# An antibody Fv against a DUF1330 domain-containing protein

The target is a DUF1330 domain-containing protein from Hyphomicrobiales.

Target sequence: MPAYVVIEVEVTEPAAYEEYRSQVPATIQKHGGKPLARGFTERLEGDTPFDRMSVIEFPDAETARTWFGSDEVRILNAMRQKSARSSAKLIVPS

Starting Fv, with heavy (HC) and light (LC) chains each numbered sequentially: VH: QVQLQQPGTELVKPGASVKLSCKASGYTFTNYAMHWVKQRPGQGLEWIGHILPKFDFANYNEKFKRMATLTVDKSSSTAYMQLSSLTSEDSAVYYCARAHEYQEYIMAYWGQGTSVTVSS VL: EIQMTQTTSSLSASLGDRVTISCRASQDVFKFLNWYQQKPDGTVKLLIYYANRLQSGVPSRFSGSGSGTDYSLTISNLEQEDIATYFCQQDDLDPLTFGGGTKLEIK

A model of the two together, with the target as the first chain:
Amino acid sequence: MPAYVVIEVEVTEPAAYEEYRSQVPATIQKHGGKPLARGFTERLEGDTPFDRMSVIEFPDAETARTWFGSDEVRILNAMRQKSARSSAKLIVPS
Amino acid sequence: QVQLQQPGTELVKPGASVKLSCKASGYTFTNYAMHWVKQRPGQGLEWIGHILPKFDFANYNEKFKRMATLTVDKSSSTAYMQLSSLTSEDSAVYYCARAHEYQEYIMAYWGQGTSVTVSS
Amino acid sequence: EIQMTQTTSSLSASLGDRVTISCRASQDVFKFLNWYQQKPDGTVKLLIYYANRLQSGVPSRFSGSGSGTDYSLTISNLEQEDIATYFCQQDDLDPLTFGGGTKLEIK
Repeated sequence: MPAYVVIEVEVTEPAAYEEYRSQVPATIQKHGGKPLARGFTERLEGDTPFDRMSVIEFPDAETARTWFGSDEVRILNAMRQKSARSSAKLIVPS
Repeated sequence: QVQLQQPGTELVKPGASVKLSCKASGYTFTNYAMHWVKQRPGQGLEWIGHILPKFDFANYNEKFKRMATLTVDKSSSTAYMQLSSLTSEDSAVYYCARAHEYQEYIMAYWGQGTSVTVSS
Repeated sequence: EIQMTQTTSSLSASLGDRVTISCRASQDVFKFLNWYQQKPDGTVKLLIYYANRLQSGVPSRFSGSGSGTDYSLTISNLEQEDIATYFCQQDDLDPLTFGGGTKLEIK
């Protein structure tokens, strides 16, 4: 049953964000993830600061959690948190 | 209507620098990245880099990092690329291209290109 | 860096033909694959993004397909204005890279 990681950002420090963005795709591939969508978002409603979103598919929720919690990705997540306002959420379909 | 205006030609001597302009109109300049692309005669396209005008931040293809500098002038809605220490290998057409509204890395609207000739 | 290969550098076809131009990536690019048209005068236009999405204002006779490493651009009912060189480009990883181009001529 595939699971989805949704990451939303508003970039605040572009040089550091680029360092994160350039490295994270390889880690997704290593863990069998697939980037489904990414881009600028159109605000349909709400008042969050995020203007960019990524959706990543994993084979299952356990794989997504292992990817997100891996040593390499934890370093990259810290770069993202320092360079952007950001959230990351996991969707586990029934 | 998105328009990107580039001068048609530039003649430059070897070892010199040139600053190419790309004047944007028809959209909010600071909302979209501007890409730069090189095409040598009879050859394919090479991505040089892009600049985020909102942040005045440029990201480069490593191949071009030592010779290309991307800047913007927000007040005139103009992007610039300075090329330094030019050789004959740098004779090419140079395009600017604005990012797509849905994704930064898609080059949706292109200028006509500037033909740079490096000759003694 | 991801290498993009268009093995056919030149192609001739007749008006009204259906033409397919191929593009291969050195690794999976997850449909982050765009197609551009460069007219003989140097004018460049985006045709297709995300492998199969038609850019606004592009005639519906253009279509894209593919996944993984193998992608194609199809032009149905070829018209005179379709004389151009066609480039694929991946936007999965930096640096952004282009295929070598396929020049389409009408005989």

All structures and binding changes here are computed predictions, not experimental observations.

## CDR-H2 and nearby charges

The first variant changes HC phenylalanine 55 to tyrosine and LC leucine 96 to phenylalanine, and its predicted grip on the target loosens sharply. HC Phe55 originally rests against the target's Val11 and Pro14, while LC Leu96 makes no lasting contact. The variant cannot be placed reliably on the target. A hydroxyl may be unwelcome on that nonpolar patch, or the new LC ring may crowd the antibody's own loops, but the pair cannot be separated. The starting Fv remains the working design.

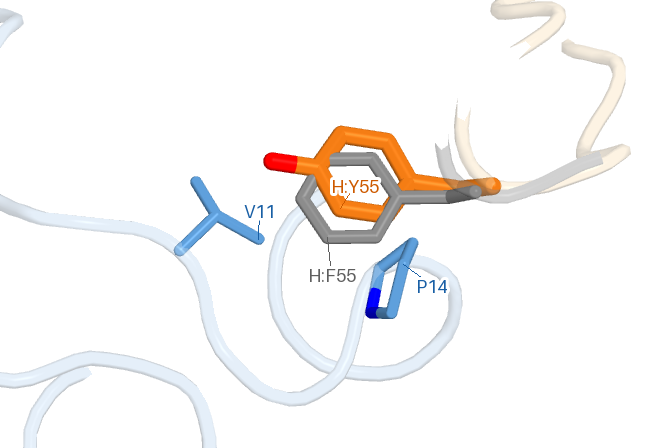
HC phenylalanine 55 to tyrosine beside target Val11 and Pro14, with the old side chain gray, the new one orange and target residues blue. Each close-up shows one of several predicted models, with close polar atoms joined by dashes; only those that persist from model to model count as bonds in the text.

Following HC leucine 52 to glutamate and HC glutamate 101 to arginine, predicted binding is enhanced. Leu52 has no consistent partner, whereas the glutamate forms a salt bridge with the target's Arg52. At HC 101, a glutamate that grazes target Phe40 gives way to an arginine that also approaches target Glu42. Both new charges complement their surroundings, so either could contribute. Both enter the working design.

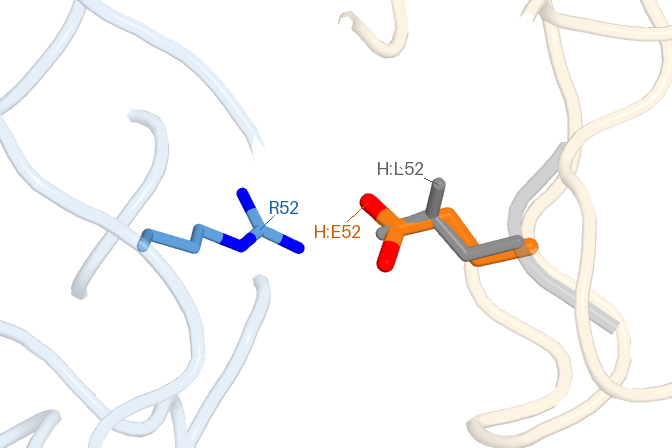
HC leucine 52 to glutamate, with target Arg52.

## The LC loops and the target helix

Carrying LC aspartate 94 to asparagine, the binder improves on the working design in predicted binding. This CDR-L3 aspartate bridges to target Arg21 but also lies close to the like charge of Glu18 on the same helix. Asparagine gives up the salt bridge and hydrogen-bonds to Glu18. Turning a repulsion into a hydrogen bond is apparently worth more than the lost ion pair, and the change is kept.

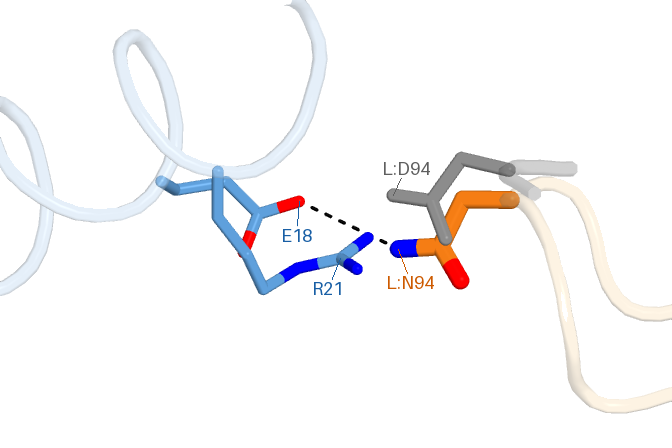
LC aspartate 94 to asparagine, with target Glu18 and Arg21.

With LC phenylalanine 32 to glutamate and LC aspartate 92 to glutamine, the modelled grip loosens. The CDR-L1 ring lies against target Pro35 and Arg38, but the glutamate only skims Pro25 and Arg38. LC 92 trades its salt bridge with Arg38 for a hydrogen bond to the backbone of target Ser22.

The whole Fv also shifts. HC Lys54, Phe55 and Arg101 gain contacts with target Asp51, Thr12 and Phe40, respectively. Meanwhile HC Glu52 loses its salt bridge, and HC Phe57 and Asn59 no longer press against target Glu18. The new arrangement seems a poorer fit, and neither change is kept.

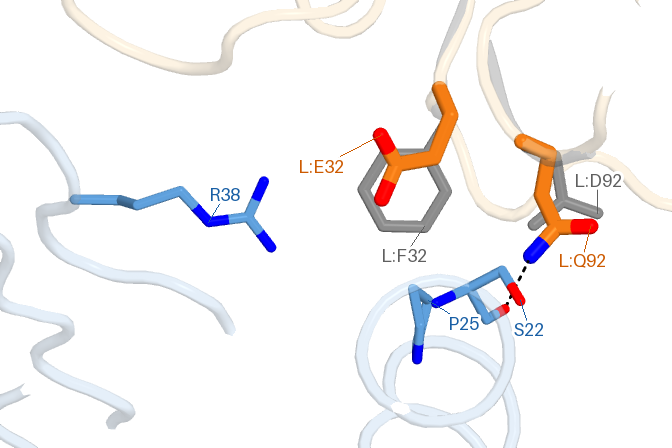
LC phenylalanine 32 to glutamate and aspartate 92 to glutamine, with target Ser22, Pro25 and Arg38 and the old binder superimposed on the new pose.

## The HC loops and the Phe40 strand

After HC phenylalanine 57 to methionine and HC glutamate 104 to glutamine, predicted binding is greatly reduced. In the working design, Phe57 covers Pro14, Ala15 and Glu18 on the target helix. Glu104, in CDR-H3, leans on target Phe40 and pairs with target Arg52. The variant has no dependable placement. Losing a flat ring or losing a charge could each account for that, and both changes are dropped.

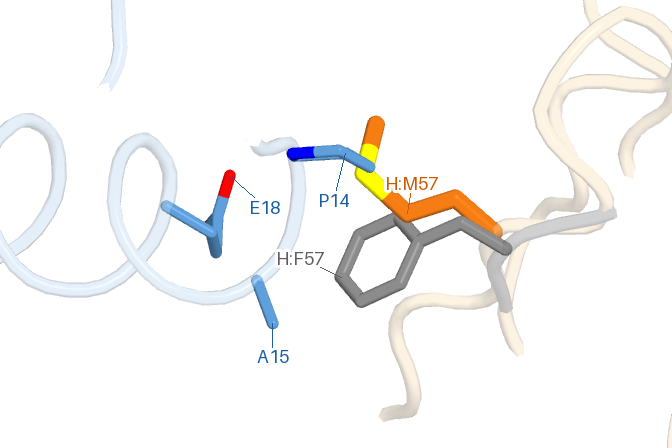
HC phenylalanine 57 to methionine, with target Pro14, Ala15 and Glu18 and the variant overlaid on the earlier design's pose.

With HC glutamate 52 to glutamine and HC tyrosine 102 to isoleucine, the binder is essentially unchanged in predicted binding. The glutamine keeps only a glancing contact with target Arg52. Isoleucine preserves the main-chain hydrogen bond from HC 102 to target Phe40, which needs no particular side chain. HC Arg101, which by now bridges to target Glu42 in the working design, loses that link too. The contacts do not explain why these losses cost so little. The working design stays as it is.

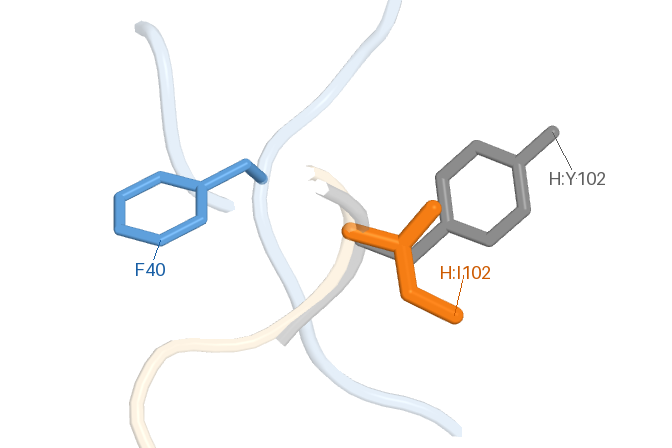
HC tyrosine 102 to isoleucine, with target Phe40.

Changing HC tyrosine 102 to methionine and LC phenylalanine 32 to glutamine loosens the predicted grip severely. With no trustworthy model of the complex, neither the main-chain bond to target Phe40 nor the contact with Pro35 and Arg38 can be followed. Since HC 102 has just accepted isoleucine, suspicion falls on the lost LC ring, although methionine is not cleared. The variant is set aside.

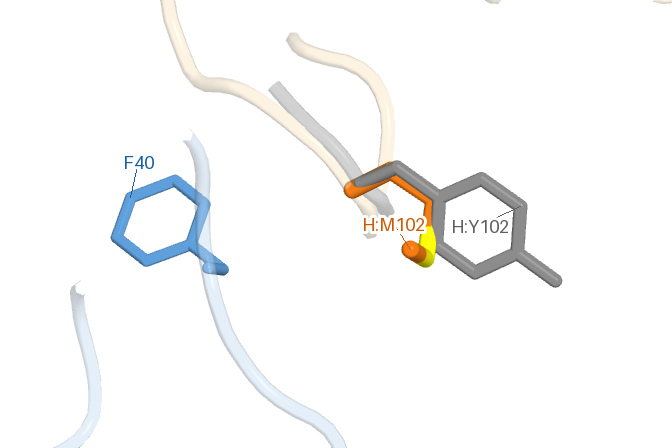
HC tyrosine 102 to methionine, with target Phe40.

Following HC arginine 101 to lysine and LC phenylalanine 32 to aspartate, computed binding falls steeply. The binder's position becomes uncertain here too. Lysine retains the charge that Arg101 offers target Glu42, while aspartate cannot cover Pro35 and Arg38 as a ring does. Every polar replacement of LC Phe32 has fared poorly, which suggests the ring matters, though each came with another change. Neither change is adopted.

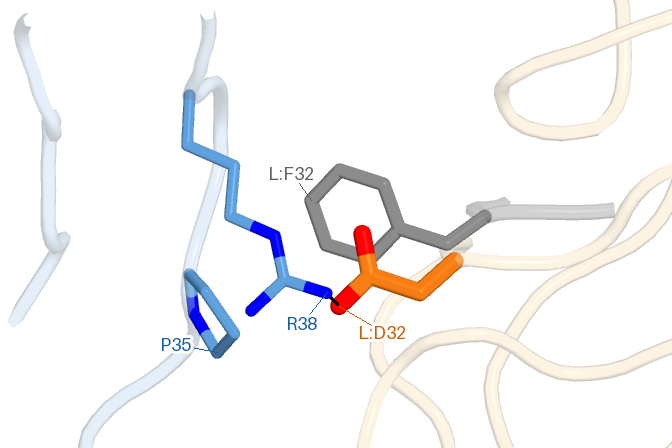
LC phenylalanine 32 to aspartate, with target Pro35 and Arg38.

Carrying HC arginine 101 to tyrosine and HC glutamate 104 to aspartate, the binder is badly impaired in predicted binding. The original residues bridge to target Glu42 and Arg52, respectively, and the variant finds no convincing position. Tyrosine removes a positive charge, and aspartate may be too short to lie along target Phe40 and still reach the arginine. Either could be responsible, so the working design keeps both original residues.

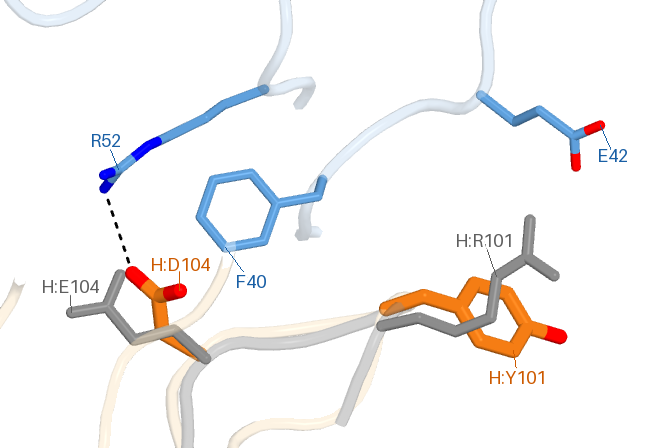
HC glutamate 104 to aspartate and arginine 101 to tyrosine, with target Phe40, Glu42 and Arg52.

With HC glutamine 103 to tryptophan, the predicted grip neither tightens nor loosens appreciably. The glutamine brushes target Arg38, Gly39 and Phe40, and the indole settles more fully against Arg38 and Gly39. However, HC Tyr105 loses its hydrogen bond to target Arg21, and LC Asp92 its salt bridge to Arg38. Gains and losses plausibly cancel, and glutamine stays.

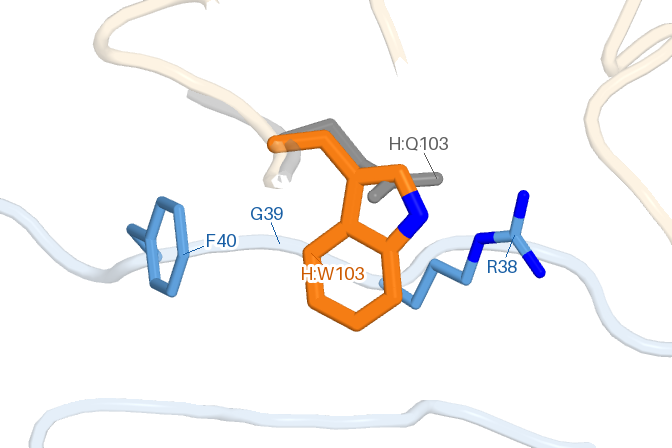
HC glutamine 103 to tryptophan, with target Arg38, Gly39 and Phe40.

## The surface around Arg21, Pro25 and Pro35

Following LC phenylalanine 30 to alanine, predicted binding is much reduced. The ring spans target Lys34 and Pro35, whereas alanine reaches only the proline. LC Asp92 also loses its bridge to Arg38, and new hydrogen bonds from HC Tyr102 to target Glu42 and from HC Gln103 to the Arg38 backbone do not compensate. As the only change, it points directly to the value of a large side chain here. Phe30 is retained.

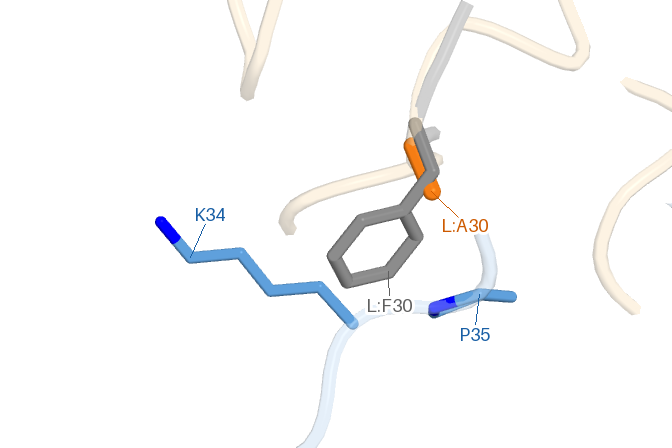
LC phenylalanine 30 to alanine, with target Lys34 and Pro35.

Carrying LC aspartate 92 to tyrosine, the binder is improved in predicted binding. The salt bridge to target Arg38 goes, but the ring lies against Pro25, the residue hydrogen-bonds to Gln29, and its backbone bonds to Arg38. LC Asp91 still supplies that arginine with a countercharge, so this position is probably better spent covering the helix. Tyr92 joins the working design.

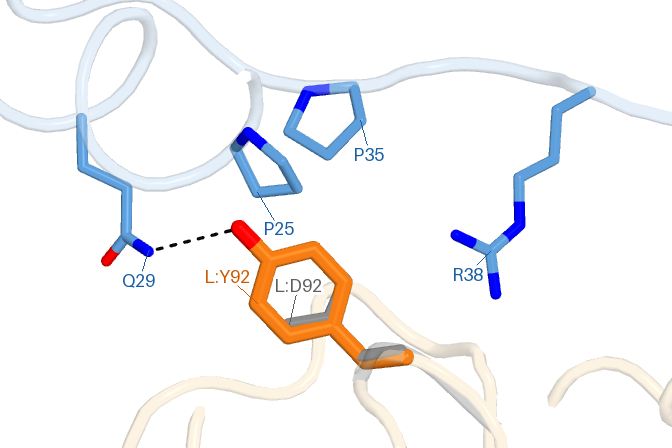
LC aspartate 92 to tyrosine, with target Pro25, Gln29, Pro35 and Arg38.

Going on from LC tyrosine 92 to tryptophan leaves the modelled grip about the same. The indole keeps the contact with target Pro25 and the hydrogen bonds to Gln29 and Arg38, and also spreads over Gln29 and Pro35. An aromatic that can hydrogen-bond seems sufficient, with no clear return on extra area. Tyrosine stays.

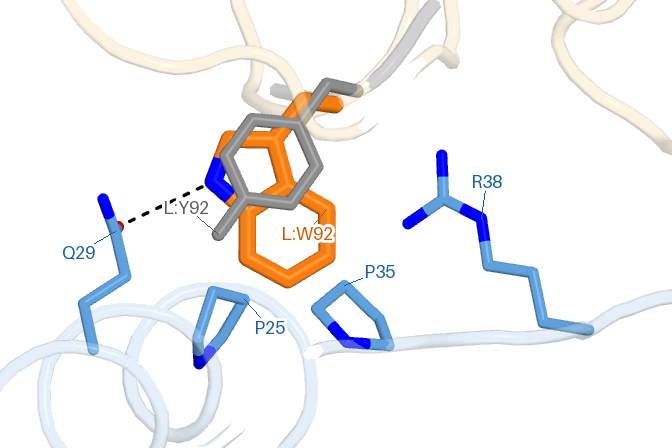
LC tyrosine 92 to tryptophan, with target Pro25, Gln29, Pro35 and Arg38.

After HC tyrosine 105 to isoleucine, predicted binding is reduced. The tyrosine lies along target Arg21 and hydrogen-bonds to both it and Glu18. Isoleucine, shorter and without a hydroxyl, loses all of this and merely grazes Arg38. The charged helix face appears to want both the reach and the polar tip, so the change is discarded.

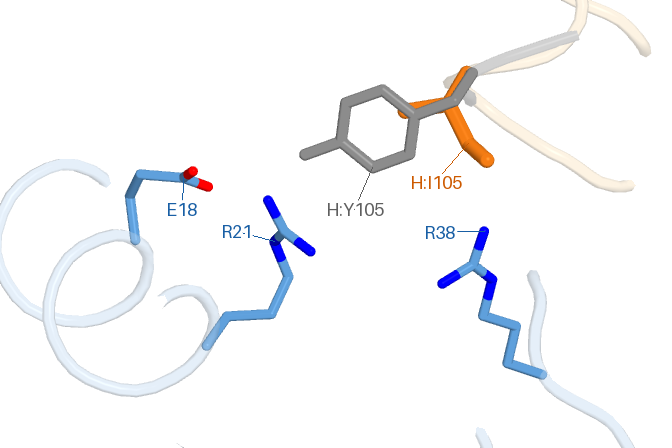
HC tyrosine 105 to isoleucine, with target Glu18, Arg21 and Arg38.

With LC leucine 93 to methionine, the binder is impaired in predicted binding. Leucine sits snugly against target Pro25, while methionine makes only slight contact. Both are hydrophobic, so the difference is probably shape, with the branched side chain meeting the proline ring better than the flexible, linear one. Leucine is retained.

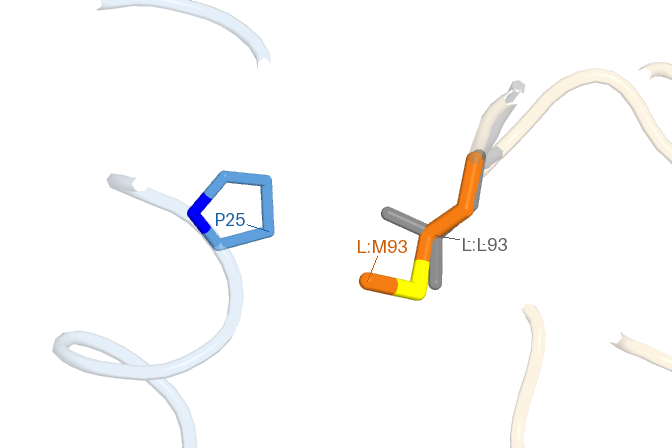
LC leucine 93 to methionine, with target Pro25.

## What the target wants from a binder

The best design overall combines HC leucine 52 to glutamate, HC glutamate 101 to arginine, LC aspartate 94 to asparagine and LC aspartate 92 to tyrosine. It is confidently modelled and predicted to bind far better than the starting Fv.

Final sequence: VH: QVQLQQPGTELVKPGASVKLSCKASGYTFTNYAMHWVKQRPGQGLEWIGHIEPKFDFANYNEKFKRMATLTVDKSSSTAYMQLSSLTSEDSAVYYCARAHRYQEYIMAYWGQGTSVTVSS VL: EIQMTQTTSSLSASLGDRVTISCRASQDVFKFLNWYQQKPDGTVKLLIYYANRLQSGVPSRFSGSGSGTDYSLTISNLEQEDIATYFCQQDYLNPLTFGGGTKLEIK

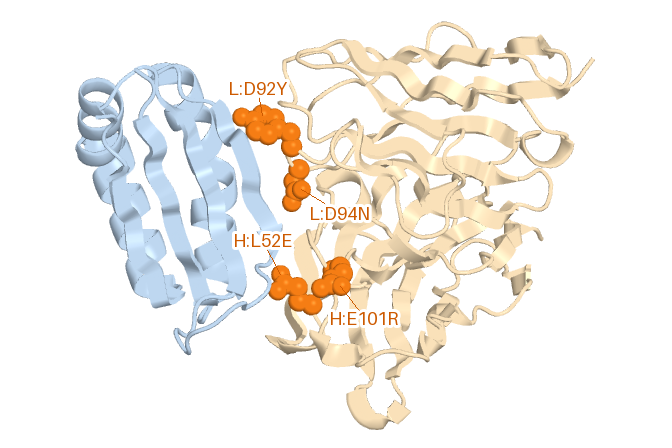
The whole final complex, with the target pale blue, the binder pale orange and side chains that differ from the start as orange spheres.

The predictions favor well-fitting nonpolar side chains over the target's prolines: HC Phe55 and Phe57 around Pro14, LC Phe30 and Phe32 around Pro35, and LC Leu93 with tyrosine or tryptophan at LC 92 around Pro25. Single changes support this at LC 30, 92 and 93, while the other positions are tested only in pairs. At target Glu18 and Arg21, they favor neutral hydrogen-bonding groups, namely LC Asn94 and HC Tyr105, alongside the untested HC Asn59.

Along the strands, the favored design offers complementary charge: LC Asp91 to target Arg38, HC Glu52 and Glu104 to Arg52, and HC Arg101 to nearby Glu42. The bridges from HC 52 and 101 appear dispensable in one variant, whereas both variants that alter Glu104 fare badly. The target's backbone is held at Leu36 by LC Tyr50 and at Phe40 by the main chain of HC 102, where the side chain has some freedom.

The predictions argue against an acid at LC 94 beside target Glu18, small or polar replacements for the CDR-L1 rings, and less closely fitting side chains at HC 105 or LC 93. Extra bulk at HC 103, or beyond tyrosine at LC 92, brings no clear predicted gain.